User: The target is the KH domain of human Ankyrin repeat and KH domain-containing protein 1.

Target sequence: RRSKKLSVPASVVSRIMGRGGCNITAIQDVTGAHIDVDKQKDKNGERMITIRGGTESTRYAVQLI

Starting antibody Fv, with each chain numbered sequentially: VH: DVQLQESGPGLVKPSQSLSLTCTVTGYSIAFLILDNWIRQFPGNELEWMGYISNSGSTYYNPSLKSRISITRDTSKNQFFLQLNPVTTEDTATYYCARMEFSESITTYWGQGTLVTVSA VL: DIKMTQSPSLMSASPGEKVTMTCSASSSIRNVYWYQQKPRSSPKPWIYLTSNLASGVPARFSGSGSGTSYSLTISSMEAEDAATYYCQQYRGGGSTFGAGTKLEIK

This is the structural model for those sequences.
């Protein structure tokens, strides 16, 4: 029901993803949010992360990230 | 290289507060850390109690939400459990555990401390 | 709230036997975590995210599953594998453990 967008440096994306996507998978399980990472950089060389879910799940994911 | 150790009183009276400390030694490069309290009852059943993240966000087991508080002192590399009030049903071995997110996911457990709630 | 049911509660195996134990969730989940615990010791992380072996876990262990059904398998039982194994799940805002499977050596 909620969607939150964050723009972050590429180095932050790799840490969030983890080896084989293990970190982002575990973060989604822990928070209950769905997290999607845009493959293309924006104008500032950063990548967009979209977090979707209920209000609490989305808030939690934003706080953890 | 990360080690956790629980400390606190081993005996608590019913209706009082249970307070435990987890002391963490060693340091990691993890970008995200979840510091958990988990307890194990005399019949060996495990219960997740809650965690505090490296940003200070807390999440609690709904069954404990009215009685539990997890806090931290980052200057001492410690986090704390408070459970108030307790009954004899809270008798258990209490563990602290750190879940670290770096290249992959690693979890470290303390040795556990037995807390007996008895009149 | 999700209930995790482990089966069997107790089992035995001779050295060299294949061992499989299961963990069932009351509703669909994405992943489970497995822990090994020996008497008078804290649980040790064993398998994370369903199928990834924790550091130091022998290759004879594997994990699999999806939805409501998950398993831990030992391809060839060794005496040191005698322990209690717990599964755990996370689902936004909470976590639950199974009651454990005690594995004994014959």
């Amino acid at each position: 029901r909620r969607s939150k967008k964050l723009s972050v440096p590429a180095s932050v994306v790799s840490r969030i993803m983890g080896r084989g996507g293990c970190n982002i998978t575990a973060i989604q399980d822990v928070t209950g949010a769905h997290i999607d990472v845009d493959k293309q950089k924006d104008k500032n060389g950063e990548r967009m992360i979209t977090i979707r879910g209920g209000t609490e799940s989305t808030r939690y994911a934003v706080q953890l990230i | 290289d990360v080690q956790l150790q629980e400390s606190g009183p081993g005996l608590v009276k019913p209706s009082q507060s249970l307070s435990l400390t987890c002391t963490v030694t060693g340091y990691s490069i993890a970008f995200l850390i979840l510091d958990n309290w988990i307890r194990q009852f005399p019949g060996n059943e495990l219960e997740w109690m809650g965690y505090i993240s490296n940003s200070g966000s807390t999440y609690y087991n709904p069954s404990l939400k009215s009685r539990i508080s997890i806090t931290r002192d980052t200057s001492k590399n410690q986090f704390f459990l408070q459970l108030n009030p307790v009954t004899t049903e809270d008798t258990a071995t209490y563990y602290c555990a750190r879940m670290e997110f770096s290249e992959s996911i690693t979890t470290y457990w303390g040795q556990g401390t037995l807390v007996t709630v008895s009149a | 709230d999700i209930k995790m049911t482990q089966s069997p509660s107790l089992m035995s195996a001779s050295p060299g036997e294949k061992v499989t134990m299961t963990c069932s969730a009351s509703s669909s989940i994405r992943n489970v975590y497995w822990y090994q615990q020996k008497p008078r010791s804290s649980p040790k992380p064993w398998i994370y995210l369903t199928s990834n072996l924790a550091s130091g876990v022998p290759a004879r262990f594997s994990g699999s599953g999806s939805g409501t059904s998950y398993s831990l398998t030992i391809s060839s039982m060794e005496a040191e594998d005698a322990a209690t194994y717990y599964c755990q799940q996370y689902r936004g805002g909470g976590s639950t453990f199974g009651a454990g499977t005690k594995l004994e050596i014959k």

Expert: All structures and outcomes here are computed, based on assessing predicted interfaces, and none is measured.

User: What does heavy-chain F31W do? Phe31, in CDR-H1, rests against the target's helical Arg15 and Ile16.

Expert: Predicted affinity rises, making this the incumbent. Trp31 keeps those contacts, reaches Ile27 and hydrogen-bonds to the Arg15 backbone, although heavy-chain Tyr59 loses its bond to target Glu56. The larger ring probably covers more nonpolar surface while adding a donor that phenylalanine lacks.

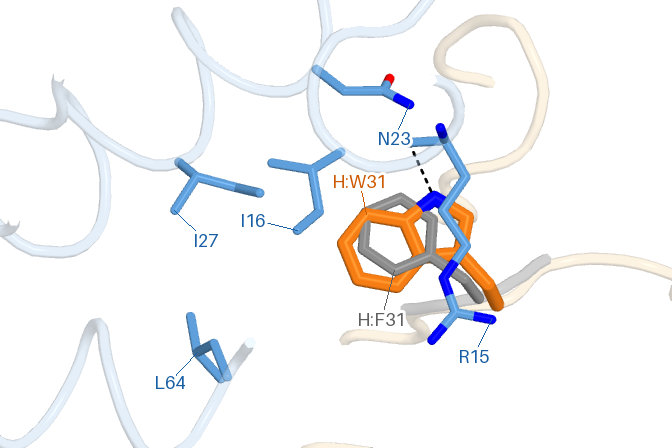
Heavy-chain F31W, old side chain gray and new orange, with target Arg15, Ile16 and Ile27 in blue. In every panel, a dashed line is a polar contact in that particular model; the text goes by what most predictions agree on, which may be fewer bonds.

User: Next come heavy-chain Y59S and S104P together. Tyr59 lies against target Tyr60, while Ser104 only grazes Arg19, Cys22 and Asn23.

Expert: Predicted affinity falls sharply. Ser59 hardly reaches Tyr60, and Pro104 has no lasting contact. Despite new light-chain contacts, heavy-chain Ser57, Ser102 and Glu103 lose their hydrogen bonds to the target. Removing the ring or constraining CDR-H3 with proline could each be responsible.

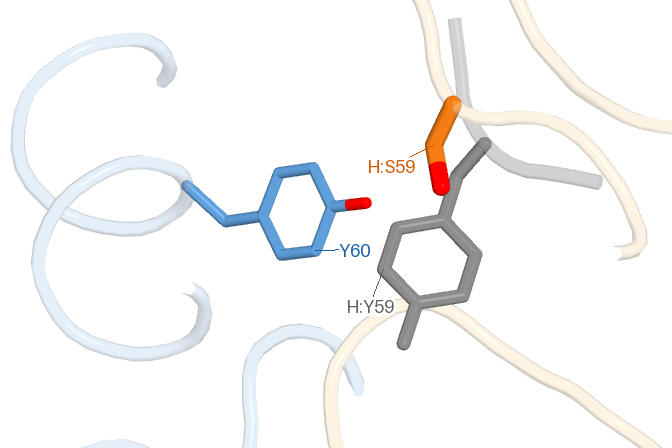
Heavy-chain Y59S beside target Tyr60.

User: What about light-chain I29V, at a CDR-L1 position with no stable target contact?

Expert: Predicted affinity is essentially unchanged, so the incumbent stays. Val29 also sits clear of the target. Elsewhere, light-chain Tyr33 gains a hydrogen bond to target Asp29, and heavy-chain Ser57 loses some contact with Gln63.

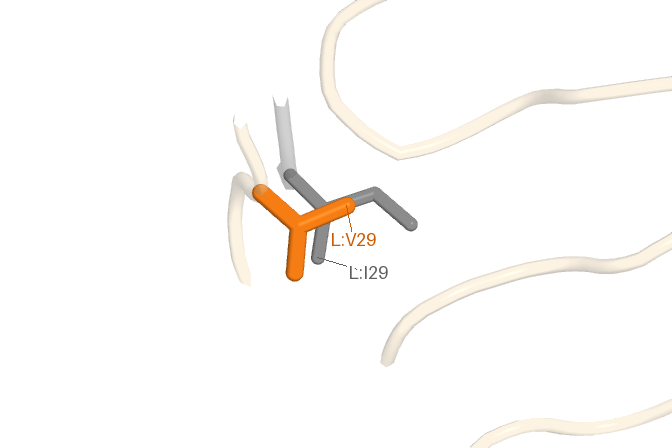
Light-chain I29V, with no target residue close enough to show.

User: Heavy-chain Glu103 makes a salt bridge and a backbone hydrogen bond with Arg19, in a target loop. How does E103W fare?

Expert: Predicted affinity holds level. Trp103 gives up the salt bridge but keeps the backbone bond, suggesting that the charge pair contributes little.

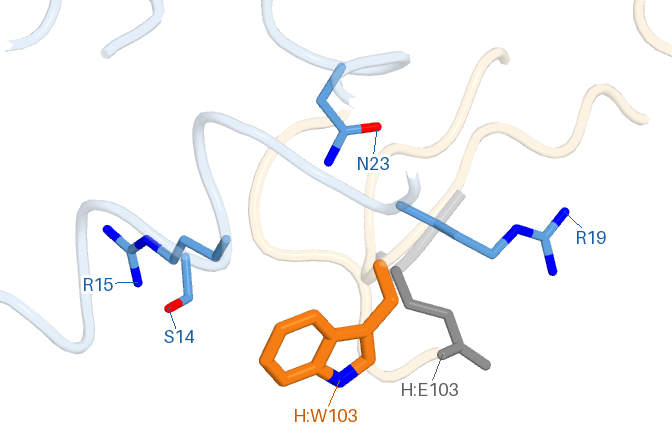
Heavy-chain E103W near target Arg15, Arg19 and Asn23.

User: And heavy-chain E103R, reversing the charge that pairs with Arg19?

Expert: Predicted affinity again stays about the same, and Glu103 is retained. Arg103 preserves the backbone bond. With acidic, aromatic and basic residues all tolerated, the main chain seems to be what matters here.

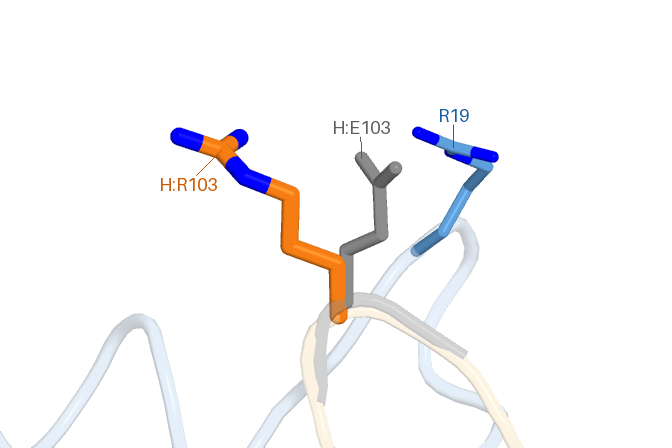
Heavy-chain E103R beside target Arg19.

User: Heavy-chain Ser53, in CDR-H2, just brushes target Leu64. What happens with S53L?

Expert: Predicted affinity is higher, and this candidate becomes the incumbent. Leu53 nestles against Tyr60, Gln63 and Leu64, plausibly filling a largely hydrophobic helical patch that serine leaves open. Heavy-chain Tyr51 trades contact with Val30 for contact and a hydrogen bond with Tyr60. Heavy-chain Tyr59 gains a bond to Gln63, against which Ser57 packs less.

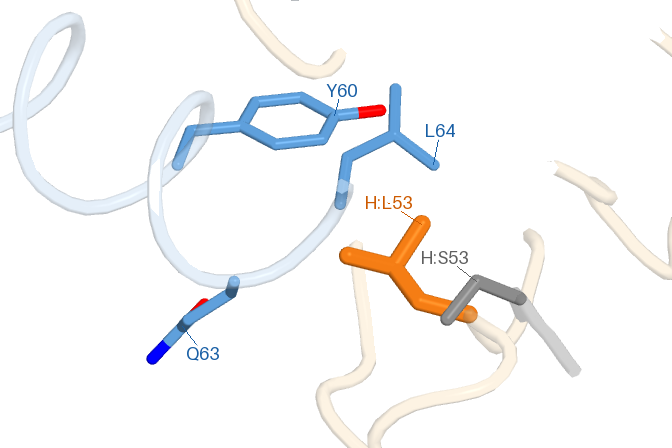
Heavy-chain S53L with target Tyr60, Gln63 and Leu64.

User: How about heavy-chain S102E? Ser102 makes a backbone hydrogen bond to target Asn23.

Expert: The mutation lowers predicted affinity. Glu102 keeps that bond, and heavy-chain Ile105 gains contact with Cys22, so the contacts don't explain the loss. A longer, charged side chain may be costly to accommodate here.

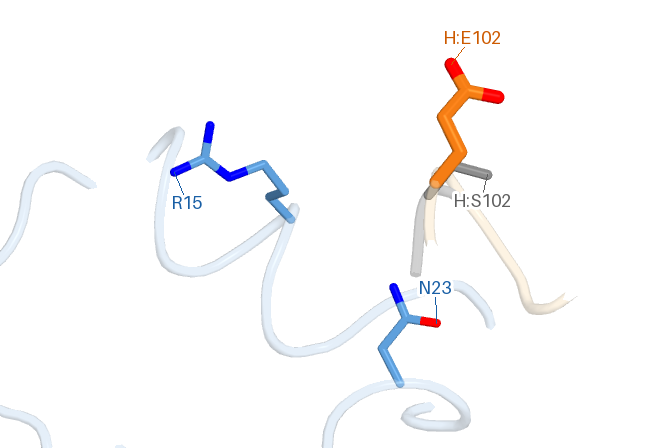
Heavy-chain S102E near target Arg15 and Asn23.

User: Light-chain Gly93, in CDR-L3, bonds backbone to backbone with target Val30. What does G93T do?

Expert: Predicted affinity falls. Thr93 meets Tyr60, but both it and neighboring Gly92 lose their backbone bonds to Val30. Glycine may permit a loop shape or close approach that a branched side chain prevents.

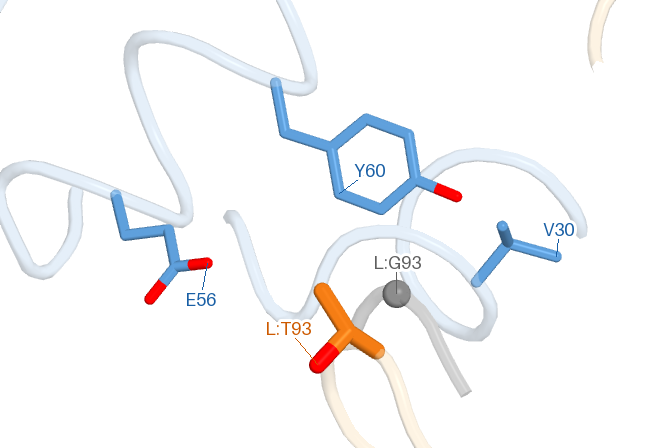
Light-chain G93T with target Val30, Glu56 and Tyr60.

User: Consider heavy-chain W31F with light-chain N31A. In the incumbent, Trp31 contacts target Val12, Arg15 and Ile16 and hydrogen-bonds with Arg15 and Ile65. Asn31 hydrogen-bonds to target Asp29.

Expert: Predicted affinity is far lower. The complex cannot be modelled reliably, so the new contacts are unknown. Both mutations remove hydrogen-bonding groups, possibly weakening two separate anchors. The earlier comparison favors tryptophan over phenylalanine, but the share due to N31A is unresolved.

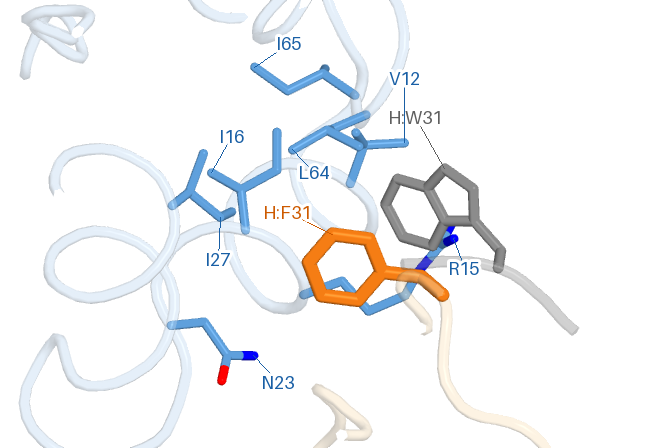
Heavy-chain W31F among target residues including Val12, Arg15, Ile16 and Ile65.

User: What of heavy-chain S57Y plus I105V? Ser57 hydrogen-bonds to target Gln63, and Ile105 leans on Ala26.

Expert: There is no clear change in predicted affinity, and neither mutation is kept. Tyr57 lies along Arg59 and Gln63, while Val105 only skims Cys22, Asn23 and Ala26. Gln63 loses hydrogen bonds from heavy-chain positions 57 and 59, but its backbone gains one from Ser55. These gains and losses may cancel.

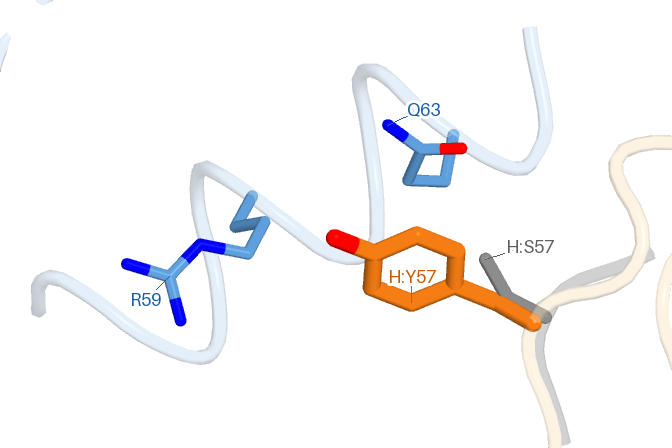
Heavy-chain S57Y beside target Arg59 and Gln63.

User: Another candidate pairs heavy-chain T106S with light-chain Y33T. Thr106 has no persistent target contact, and Tyr33 only grazes Ala26.

Expert: Predicted affinity rises, and both mutations enter the incumbent. Neither new residue steadily touches the target, but heavy-chain Ile105 gains contact with Cys22. Smaller neighbors might let CDR-H3 settle differently, though that contact also appears with S102E and is not a sufficient explanation. Neither mutation can be credited alone.

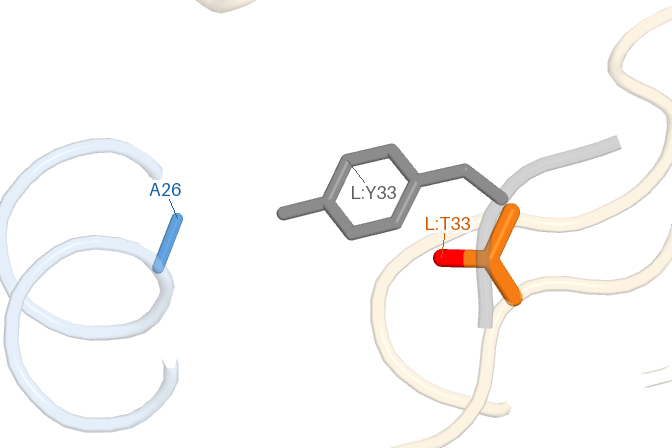
Light-chain Y33T near target Ala26.

User: How does light-chain I29V fare in this background, where Ile29 still has no stable target contact?

Expert: It leaves predicted affinity about where it is, and Ile29 stays. Valine remains away from the target, which probably explains why the missing carbon matters so little.

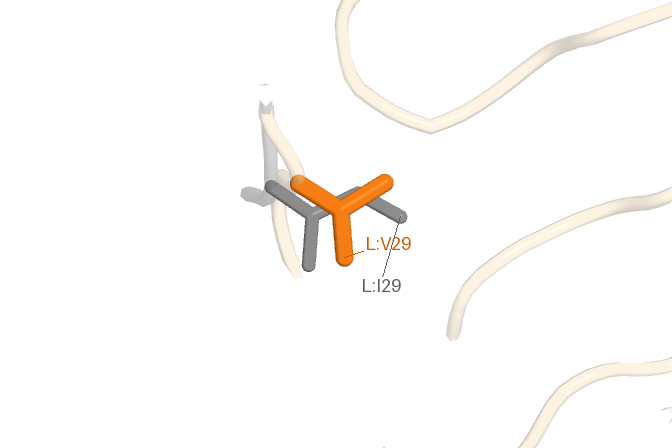
Light-chain I29V, with no target residue near enough to draw.

User: Light-chain Tyr90, in CDR-L3, presses against target Val30. What about Y90L?

Expert: This brings a large fall in predicted affinity. Leu90 makes only glancing contact with Asp29 and Val30, and heavy-chain Ser55 loses a hydrogen bond to Gln63. Hydrophobicity alone appears insufficient: tyrosine's reach and flat ring probably fit this part of the helix better.

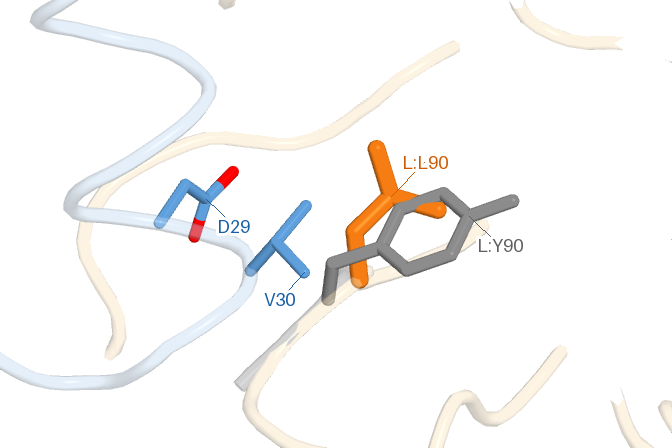
Light-chain Y90L with target Asp29 and Val30.

User: And heavy-chain Y59H? Tyr59 contacts target Tyr60 and hydrogen-bonds to Gln63.

Expert: Predicted affinity is much the same, so the incumbent stands. His59 keeps the Tyr60 contact without the Gln63 bond, suggesting that a ring is enough here.

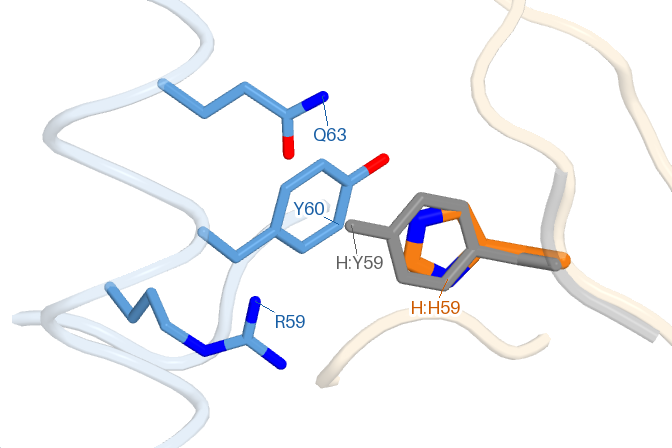
Heavy-chain Y59H near target Arg59, Tyr60 and Gln63.

User: What does light-chain G93A do, given Gly93's backbone bond to target Val30?

Expert: Predicted affinity is lower. Ala93 loses that bond and merely brushes Tyr60. Heavy-chain Leu53 also loses contact with Tyr60, and Ser55 its bond to Gln63. Since threonine and alanine both disrupt the backbone pairing, even a methyl group seems to be too much.

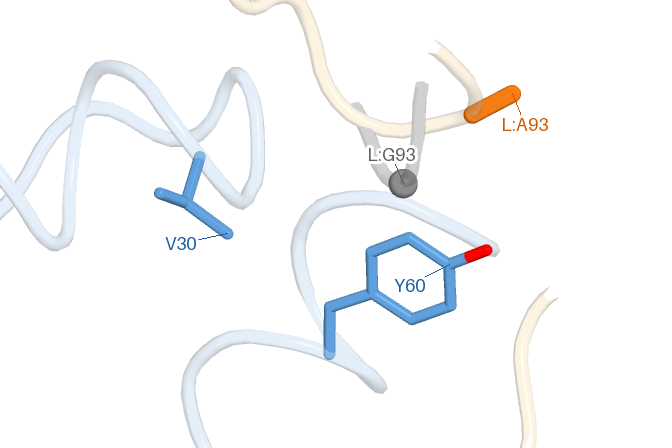
Light-chain G93A with target Val30 and Tyr60.

User: Which design is best overall?

Expert: It carries heavy-chain F31W, S53L and T106S with light-chain Y33T. Its predicted affinity is far higher than the starting design's, and its interface is modelled with confidence.

Final sequence: VH: DVQLQESGPGLVKPSQSLSLTCTVTGYSIAWLILDNWIRQFPGNELEWMGYILNSGSTYYNPSLKSRISITRDTSKNQFFLQLNPVTTEDTATYYCARMEFSESISTYWGQGTLVTVSA VL: DIKMTQSPSLMSASPGEKVTMTCSASSSIRNVTWYQQKPRSSPKPWIYLTSNLASGVPARFSGSGSGTSYSLTISSMEAEDAATYYCQQYRGGGSTFGAGTKLEIK

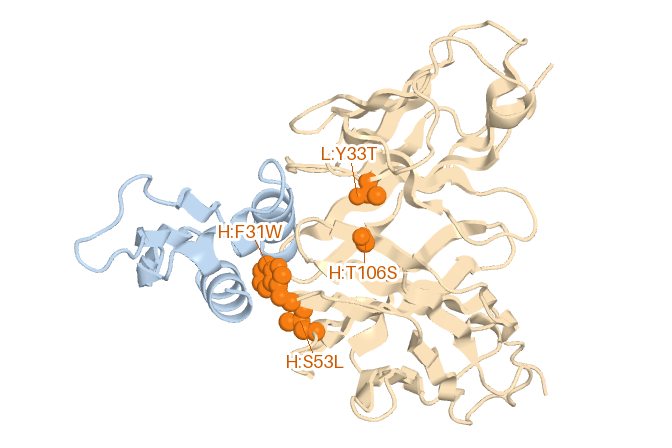
The final complex, target pale blue and binder pale orange, with side chains that differ from the start as orange spheres.

User: What does this target want from a binder?

Expert: The predictions favor well-fitted hydrophobic side chains on its helices: heavy-chain Trp31 against Arg15, Ile16 and Ile27, heavy-chain Leu53 against Tyr60 and Leu64, and light-chain Tyr90 against Val30. Either tyrosine or histidine suits heavy-chain position 59. Heavy-chain Phe101 and light-chain Leu49 cover the helix around target Ala26, though no candidate varies them.

They also favor preserving backbone hydrogen bonds, from light-chain Gly92 and Gly93 to target Asp29 and Val30, and from heavy-chain positions 102 and 103 to Asn23 and Arg19. Position 102 prefers serine to glutamate, whereas 103 accepts varied side chains. The smaller heavy-chain Ser106 and light-chain Thr33 are favored as a pair.

The changes to avoid, by these predictions, are adding a side chain at light-chain 93, replacing light-chain Tyr90 with leucine, combining heavy-chain Y59S with S104P, and giving up heavy-chain Trp31 together with light-chain Asn31.